How does a small protein grip a surface that is partly greasy and partly charged? This site on precorrin-8X methylmutase from Clostridia mixes exposed hydrophobic side chains and shallow alanine patches with glutamates, which are costly to shield from water without a polar partner.

Target sequence: MGFLSDPRAIEARSREIIAARVGDLGLEPGARAIVTRIIHATGDLSYASLVAVHPGVVAAATAALRQGADIITDVEMVRNGVSSHLVSRGGGRVLCAIREAEVIKTATARGETRAMVAMEYLAPRMDGAIVAIGNAPTALFRLLELVAGGRAAPAAIVGTPVGFVGAAEAKAALETTGIPYVTVRGPKGGSTVAVAAVNALLHLAWDEEE

Starting binder, a 75-residue minibinder: MNKIELFIRFMYLIAEFMEKKGIKDPKTLEEAFEELKKKMVEAYKKTPGLSEEDIKEIFKKAFKIVIKELKKQNQ

Predicted starting complex, target first:
């Protein structure tokens, strides 16, 4: 017996705990959906105070997704976790270039990470796209350089790389760019967080709720 | 390369230096300020449209932000 062995009861209790924590934040409904999904995916309530949601990101990202925006990811784990059927509903695709032979060769030749070079490789596809960085601070830094230099103009950036070195700094830089964003302040983040944020945006793009 | 691009590049290069040296505390990074400034200014001094003074100012700004973030992690 027991509440703890019933998957439906466990999920209902989890939703209650999350709703109570997030309800104190005064978030707009779309931002609340993003934060809620991140906490649920990670099991970590601390994200309630760490997630930063740009006030324009829900509008910008959902409009882009409805119009067939591609989603570009830094790593395969993010690409695989994104709801491809919801992306394709608008006509977009989910793209990750870290396994492209040209990317691998260039990364080796330049002494750079494959994730950094993959961002440059996909830059011609980034105007109006959603770019999701779930792992690599180096990919986020390179993405931000591309944006600052006028080589990429994403509709939104989900920038949640993880780590004690580089990640917090890249995410702080993201907040200064003027591109609508979802990020996590400090060293926390990761592919699970990026997937949750992107899927929240996809559900918002196709949900009829207000 | 414009000022904002160089600012982001400097933040990346400072973070890369910290990782390669295993630096995790603000005092150790602060001690490297002059060495890093000299190297970064020399590396980028020929950037079209930016004076050497511009490059120094951009580096200082980037370094301040990295130090600020590192201090937060140590609280």
């Amino acid at each position: 017996m027991g509440f703890l062995s019933d998957p439906r009861a466990i999920e209902a209790r989890s939703r209650e705990i999350i709703a109570a924590r997030v309800g104190d934040l005064g978030l707009e409904p779309g931002a609340r959906a993003i934060v809620t999904r991140i906490i649920h995916a990670t099991g970590d309530l601390s994200y309630a105070s760490l997630v930063a949601v740009h006030p324009g990101v829900v509008a910008a990202a959902t409009a882009a997704l409805r119009q067939g925006a591609d989603i570009i990811t830094d790593v395969e784990m993010v690409r695989n976790g994104v709801s491809s059927h919801l992306v394709s509903r608008g006509g977009g695709r989910v793209l990750c270039a870290i396994r492209e032979a040209e990317v691998i060769k260039t990364a080796t030749a330049r002494g750079e990470t494959r994730a950094m070079v993959a961002m440059e490789y996909l830059a011609p596809r980034m105007d109006g796209a959603i770019v999701a960085i779930g792992n690599a601070p180096t990919a986020l830094f390179r993405l931000l350089e591309l944006v600052a230099g006028g080589r990429a103009a994403p509709a939104a950036i989900v920038g949640t790389p993880v780590g004690f070195v580089g990640a917090a700094e890249a995410k702080a830089a993201l907040e200064t760019t003027g591109i609508p964003y979802v990020t996590v302040r400090g060293p926390k983040g990761g592919s699970t967080v990026a997937v949750a944020a992107v899927n929240a945006l996809l559900h918002l793009a196709w949900d009829e709720e207000e | 390369m414009n000022k904002i691009e160089l600012f982001i590049r400097f933040m990346y290069l400072i973070a890369e230096f910290m990782e390669k040296k295993g630096i995790k505390d603000p005092k150790t990074l602060e001690e490297a300020f002059e060495e890093l400034k000299k190297k970064m200014v020399e590396a980028y001094k020929k950037t079209p449209g930016l004076s050497e003074e511009d490059i120094k100012e951009i580096f200082k700004k980037a370094f301040k932000i990295v130090i600020k973030e590192l201090k937060k992690q140590n609280q």

All structures and binding effects here are computed, and none has been measured.

The binder lays helix 1 across target F141 and the glutamates E145 and E169, with helix 3 touching alongside. Mutations are always in the binder, and every residue numbered above 100 belongs to the target. Each trial is compared with the reference, the best design so far, which is initially the starting binder.

## Trial 1: Y12L

Y12, on helix 1, packs against target M116 and F141. Can leucine take its place?

Prediction: The mutation is expected to hurt. The model finds no reliable binding pose, perhaps because the shorter, branched leucine cannot span both target residues. Y12 stays.

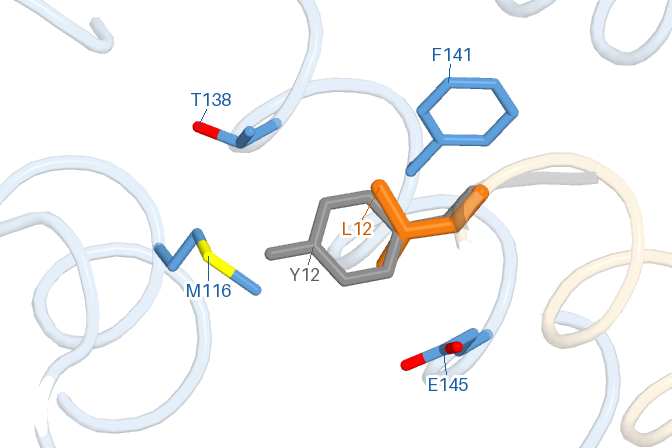
Y12L near target M116, T138, F141 and E145, with the old side chain gray, the new one orange and target residues blue. These views use one predicted model apiece and draw its polar contacts as dashes; the text counts only contacts that most of the models share.

## Trial 2: I4Q and E5A

Early in helix 1, I4 rests on target A148, and E5 on A148 and G149. What follows when one becomes polar and the other small?

Prediction: Predicted affinity rises, and this design becomes the reference. Q4 keeps the A148 contact and adds a hydrogen bond to T176, while A5 only grazes E145, A148 and G149. The new bond may help, as may removing a negative charge near E145, but their effects cannot be separated.

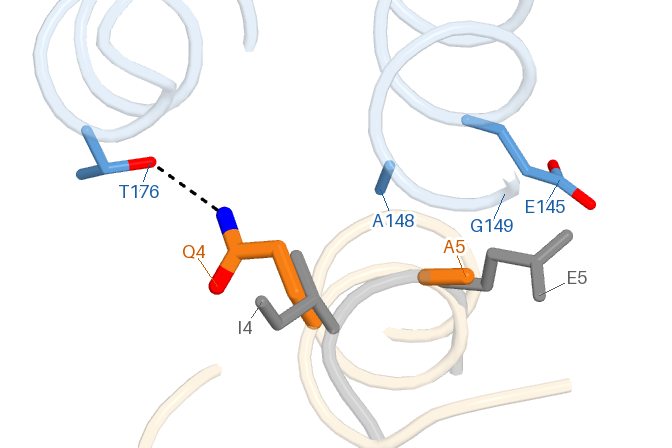
I4Q and E5A near target E145, A148, G149 and T176.

## Trial 3: E19D

E19, farther along helix 1, brushes target V165. Does a shorter acid matter?

Prediction: The score is essentially unchanged. D19 packs on V165, but the charge is the same and this peripheral contact seems to add little. E19 is kept.

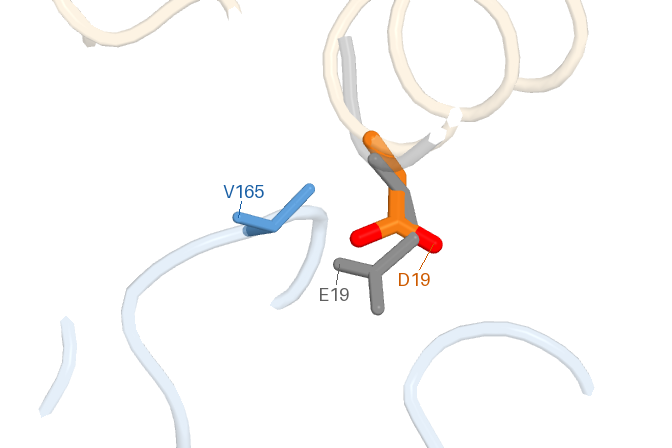
E19D beside target V165.

## Trial 4: R9S and I65V

R9, on helix 1, forms a salt bridge with target E145, and I65, on helix 3, lightly touches A172. Can both be trimmed?

Prediction: The design is far less likely to bind, by the model, which cannot place it confidently. Serine's short reach toward E145 is a plausible cause, though I65V may contribute. Neither is kept.

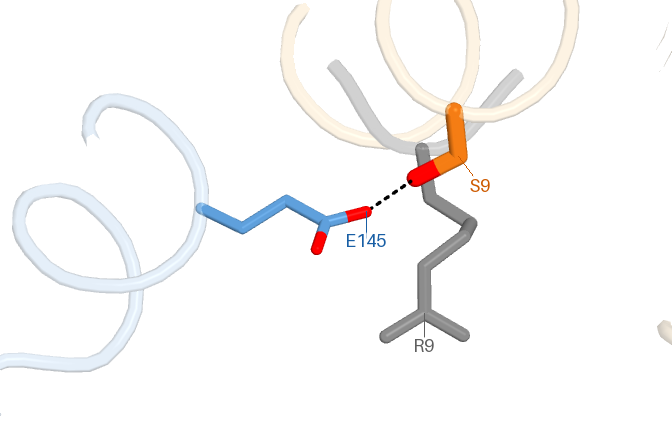
R9S beside target E145.

## Trial 5: E69K

E69, on helix 3, packs against target A168 and E169. What does reversing its charge do?

Prediction: The predicted effect is strongly negative, so E69 stays. K69 merely skims A172, although binder F7 gains contact with T176. Lysine might seem a natural partner for E169, but no salt bridge forms, and the lost packing may account for the drop.

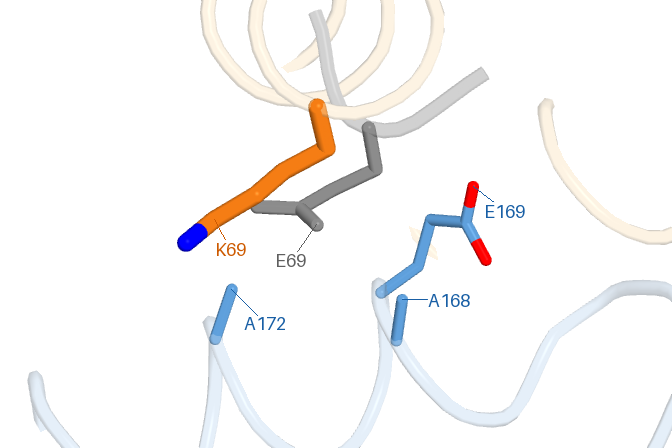
E69K near target A168, E169 and A172.

## Trial 6: A5L and Q73E

A5 grazes target E145, A148 and G149. Q73, on helix 3, packs on F164 and hydrogen-bonds to its backbone. How do added bulk and added charge fare together?

Prediction: The pair is far inferior by the score, yields no trustworthy pose and is dropped. Leucine may crowd the interface, or glutamate may fail because it lacks glutamine's hydrogen-bond donor.

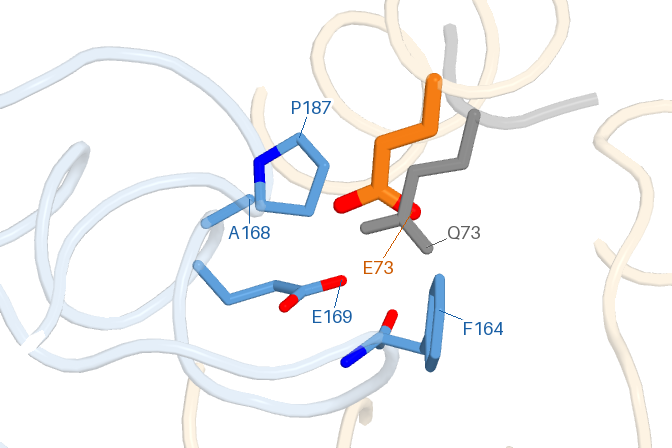
Q73E near target F164, A168, E169 and P187.

## Trial 7: R9K

R9 pairs with target E145. Will another positive side chain serve?

Prediction: Predicted affinity falls sharply, and the binder has no dependable pose. Charge alone is evidently insufficient, so the way arginine's shape fits against E145 may matter. R9 remains.

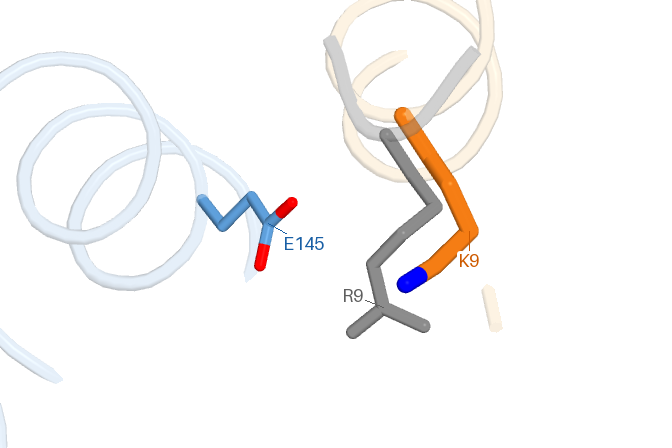
R9K beside target E145.

## Trial 8: Q4N

Q4 touches target A148 and hydrogen-bonds to T176. What if the amide is one carbon shorter?

Prediction: The predicted effect is neutral, and Q4 is retained. N4 keeps A148 but loses the hydrogen bond. Binder A15 and E19 gain packing on F141 and V165, respectively, while M11 loses F141 and E169. The T176 bond thus appears dispensable, at least with this rearrangement.

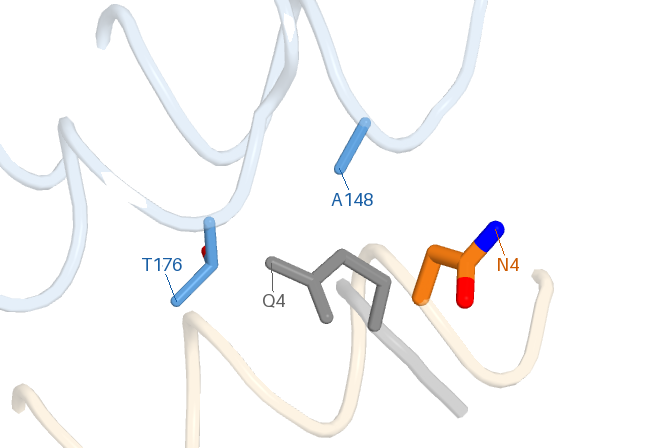
Q4N near target A148 and T176.

## Trial 9: M18R

M18, on helix 1, has no lasting contact with the target. What does arginine do here?

Prediction: The variant is superior by the score and becomes the reference. R18 forms a salt bridge with target E169, probably helping by giving that acid a partner without sacrificing an existing contact.

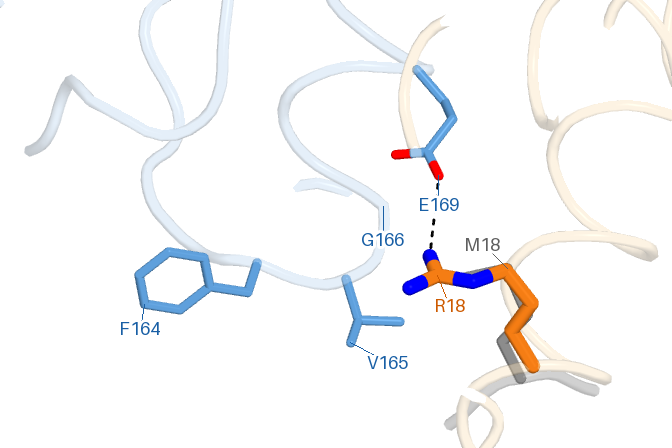
M18R near target F164, V165, G166 and E169.

## Trial 10: M11H

M11, in the middle of helix 1, packs on target F141, E169 and A173. Can histidine fill this space?

Prediction: The mutation is expected to hurt badly, and no convincing pose emerges. A rigid, polar ring probably suits this largely nonpolar spot less well than flexible methionine, which stays.

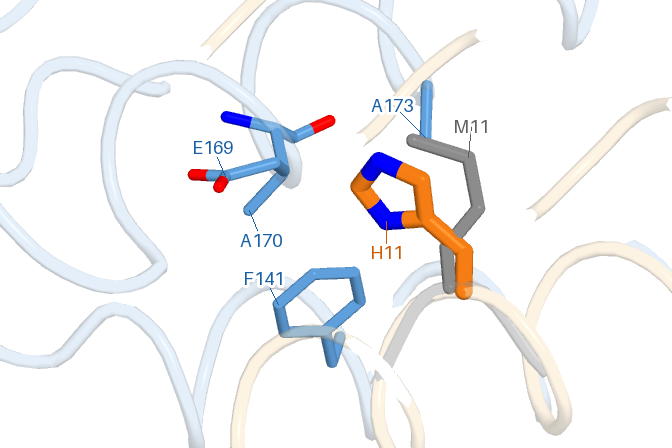
M11H laid onto the reference's pose, near target F141, E169, A170 and A173.

## Trial 11: E69K with R18 present

E69 still rests on target A168 and E169. How does lysine fare in the current reference?

Prediction: Predicted affinity falls, though less steeply than before, and E69 stays. K69 packs on A172 and forms a salt bridge with E175, but sits near the positive R185. Binder M11, A15 and R18 gain contacts, while Y12 loses M116. Repulsion may contribute, but the common thread in both lysine trials is the departure from A168 and E169.

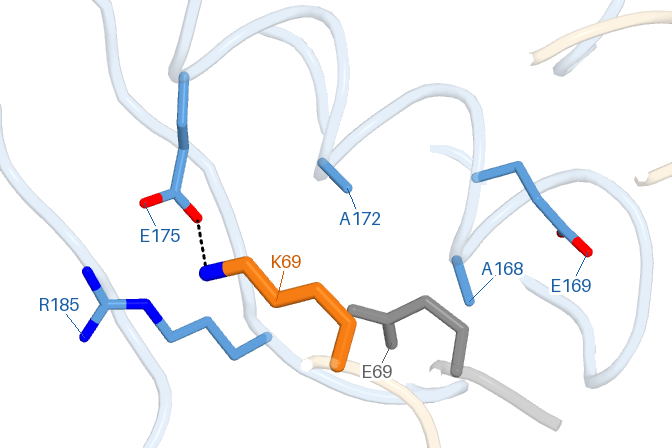
E69K near target A168, E169, A172, E175 and R185.

## Trial 12: Q4N and M11N

Q4 contacts target A148 and T176, while M11 touches F141, E169 and A173. What happens with asparagine at both?

Prediction: The predicted effect is heavily negative, and neither is adopted. N4 hardly reaches A148, and N11 retains only F141. Since Q4N alone is neutral in an earlier reference, the short, polar N11 is the likelier cause.

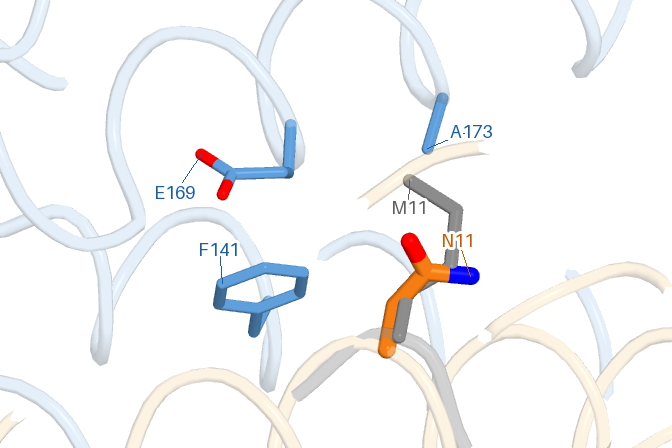
M11N near target F141, E169 and A173.

## Trial 13: R18T and E69L

R18 forms a salt bridge with target E169, and E69 packs on A168 and E169. What if both lose their charge?

Prediction: Predicted affinity holds about level, and the reference stands. T18 has no persistent contact, while L69 preserves the packing. Binder A15 gains E169, I8 loses F141 and M11 loses A173. Removing an acid beside E169 may offset the lost salt bridge, though neither mutation is tested alone.

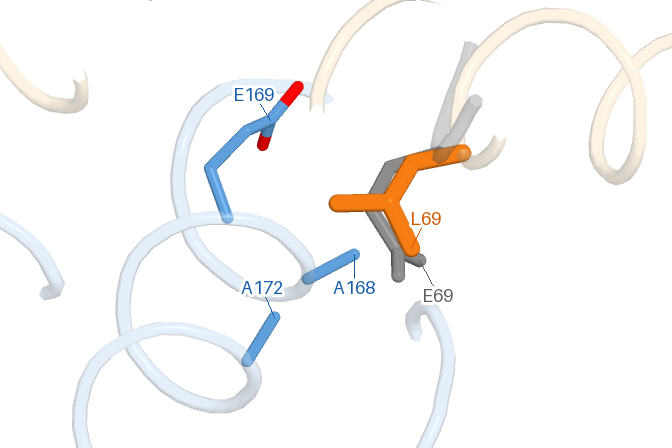
E69L near target A168, E169 and A172.

## Trial 14: N2H and I8G

N2, in the loop before helix 1, hydrogen-bonds to the backbone of target A148. I8, on the helix, packs on F141, L144 and E145. How does the binder respond to replacing both?

Prediction: It is much less likely to bind, by the model, and has no credible pose. Glycine removes a hydrophobic side chain and tends to weaken helices, making I8G a natural suspect, but N2H may share responsibility. Both are discarded.

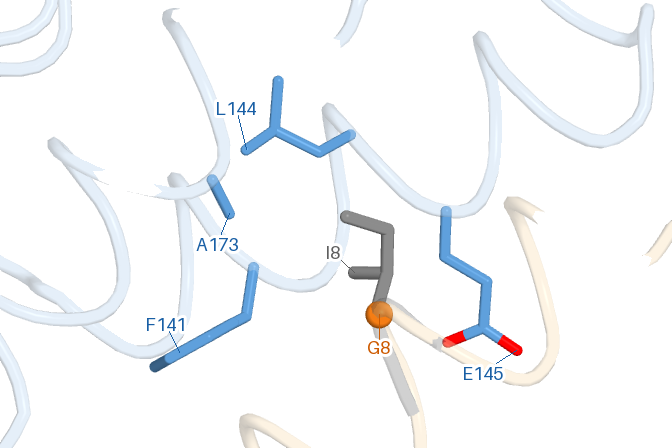
I8G laid onto the reference's pose, near target F141, L144, E145 and A173.

## Trial 15: Y12R

Y12 lies against target M116 and F141. Can a long, charged side chain replace its ring?

Prediction: The two designs score about equally, so Y12 stays. R12 keeps both contacts, presumably thanks to a reach that leucine lacks. It adds a salt bridge to E145 but approaches the positive R142, and these effects may cancel.

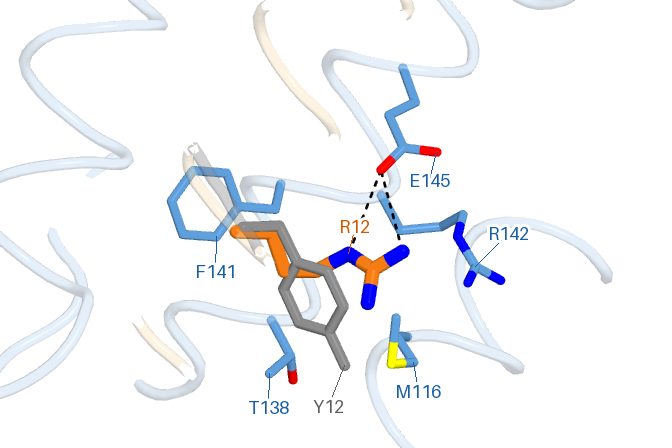
Y12R near target M116, T138, F141, R142 and E145.

## Trial 16: A15V

A15, on helix 1, only brushes target V165 and G166. What does a little more bulk do?

Prediction: The variant is more likely to bind, by the model, and becomes the reference. V15 packs against E169, suggesting that its extra methyl groups fill space that alanine leaves open.

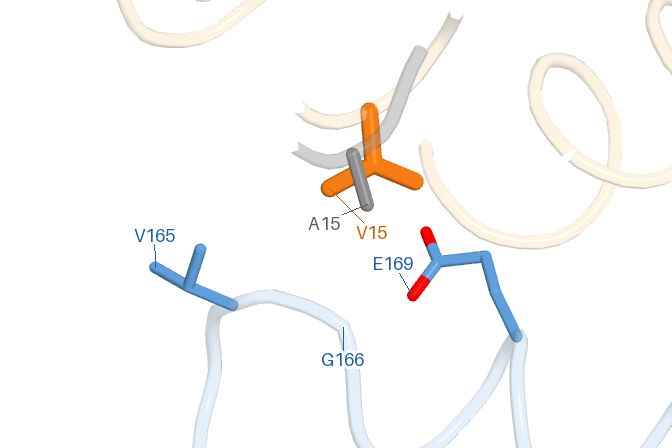
A15V near target V165, G166 and E169.

## Trial 17: R9I and E69V

R9 both packs on target E145 and forms a salt bridge with it, while E69 rests on A168 and E169. Can branched hydrophobic residues stand in?

Prediction: Predicted affinity scarcely moves, and the reference is unchanged. I9 and V69 preserve the packing, and binder F7 gains A173. The E145 salt bridge is therefore not essential in this combination. Packing may be what counts at position 9, or V69 may mask a loss.

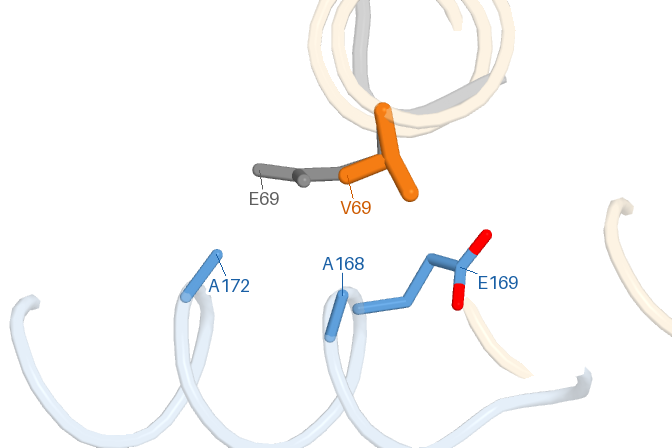
E69V near target A168, E169 and A172.

## Trial 18: Y12F

Y12 packs on target M116 and F141. Does its hydroxyl group matter?

Prediction: The predicted effect is negligible, and Y12 is retained. F12 makes the same contacts, which suggests that the ring does the work.

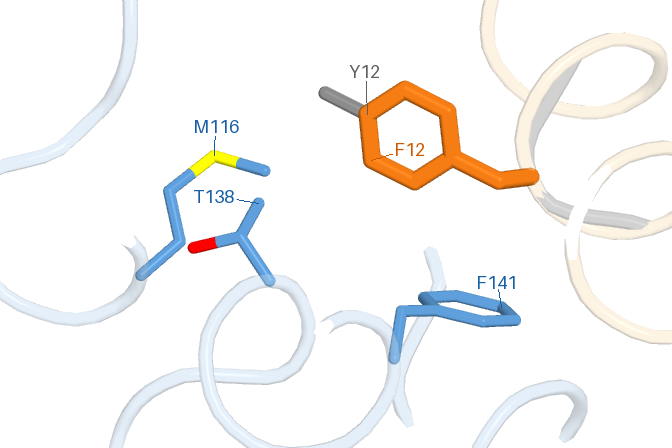
Y12F near target M116, T138 and F141.

## What this target wants

The best design comes from trial 16 and carries I4Q, E5A, A15V and M18R. It is far superior to the starting binder by the score, and its interface is modelled with confidence.

Final binder: MNKQALFIRFMYLIVEFREKKGIKDPKTLEEAFEELKKKMVEAYKKTPGLSEEDIKEIFKKAFKIVIKELKKQNQ

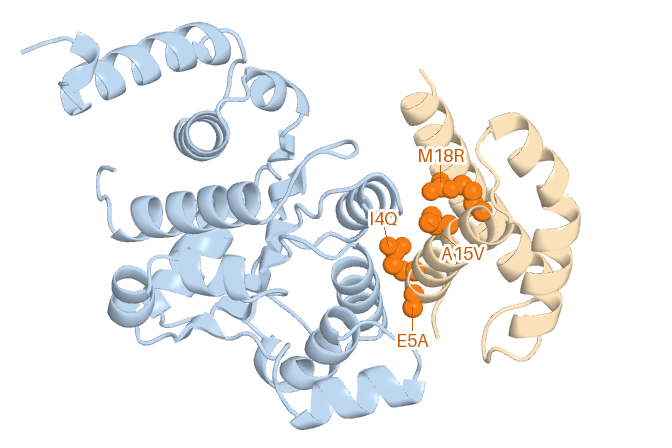
The final complex, with the target pale blue, the binder pale orange and side chains that differ from the start as orange spheres.

The predictions favor a helix that covers target F141 with binder I8, M11 and Y12. They favor hydrophobic side chains at 8 and 11, although the evidence for 8 comes from a double mutation. Position 12 needs an aromatic or long side chain that also reaches M116.

Around the target's acids, the model favors arginine at 9 for E145, and valine at 15 and arginine at 18 for E169. Isoleucine at 9 is tolerated alongside V69. Near A148, the favored pairing is glutamine at 4 with alanine at 5, and asparagine also serves at 4. On helix 3, position 69 does best when it packs on A168 and E169, as glutamate does and as leucine and valine do in paired mutations. Q73 adds contact with F164.

The predictions argue against histidine or asparagine at 11, leucine at 12, and lysine at 9 or 69, as well as the pairs R9S with I65V, A5L with Q73E, and N2H with I8G. On this acidic surface, positive charge is expected to help only where it reaches a partner while preserving the packing and avoiding the target's own arginines.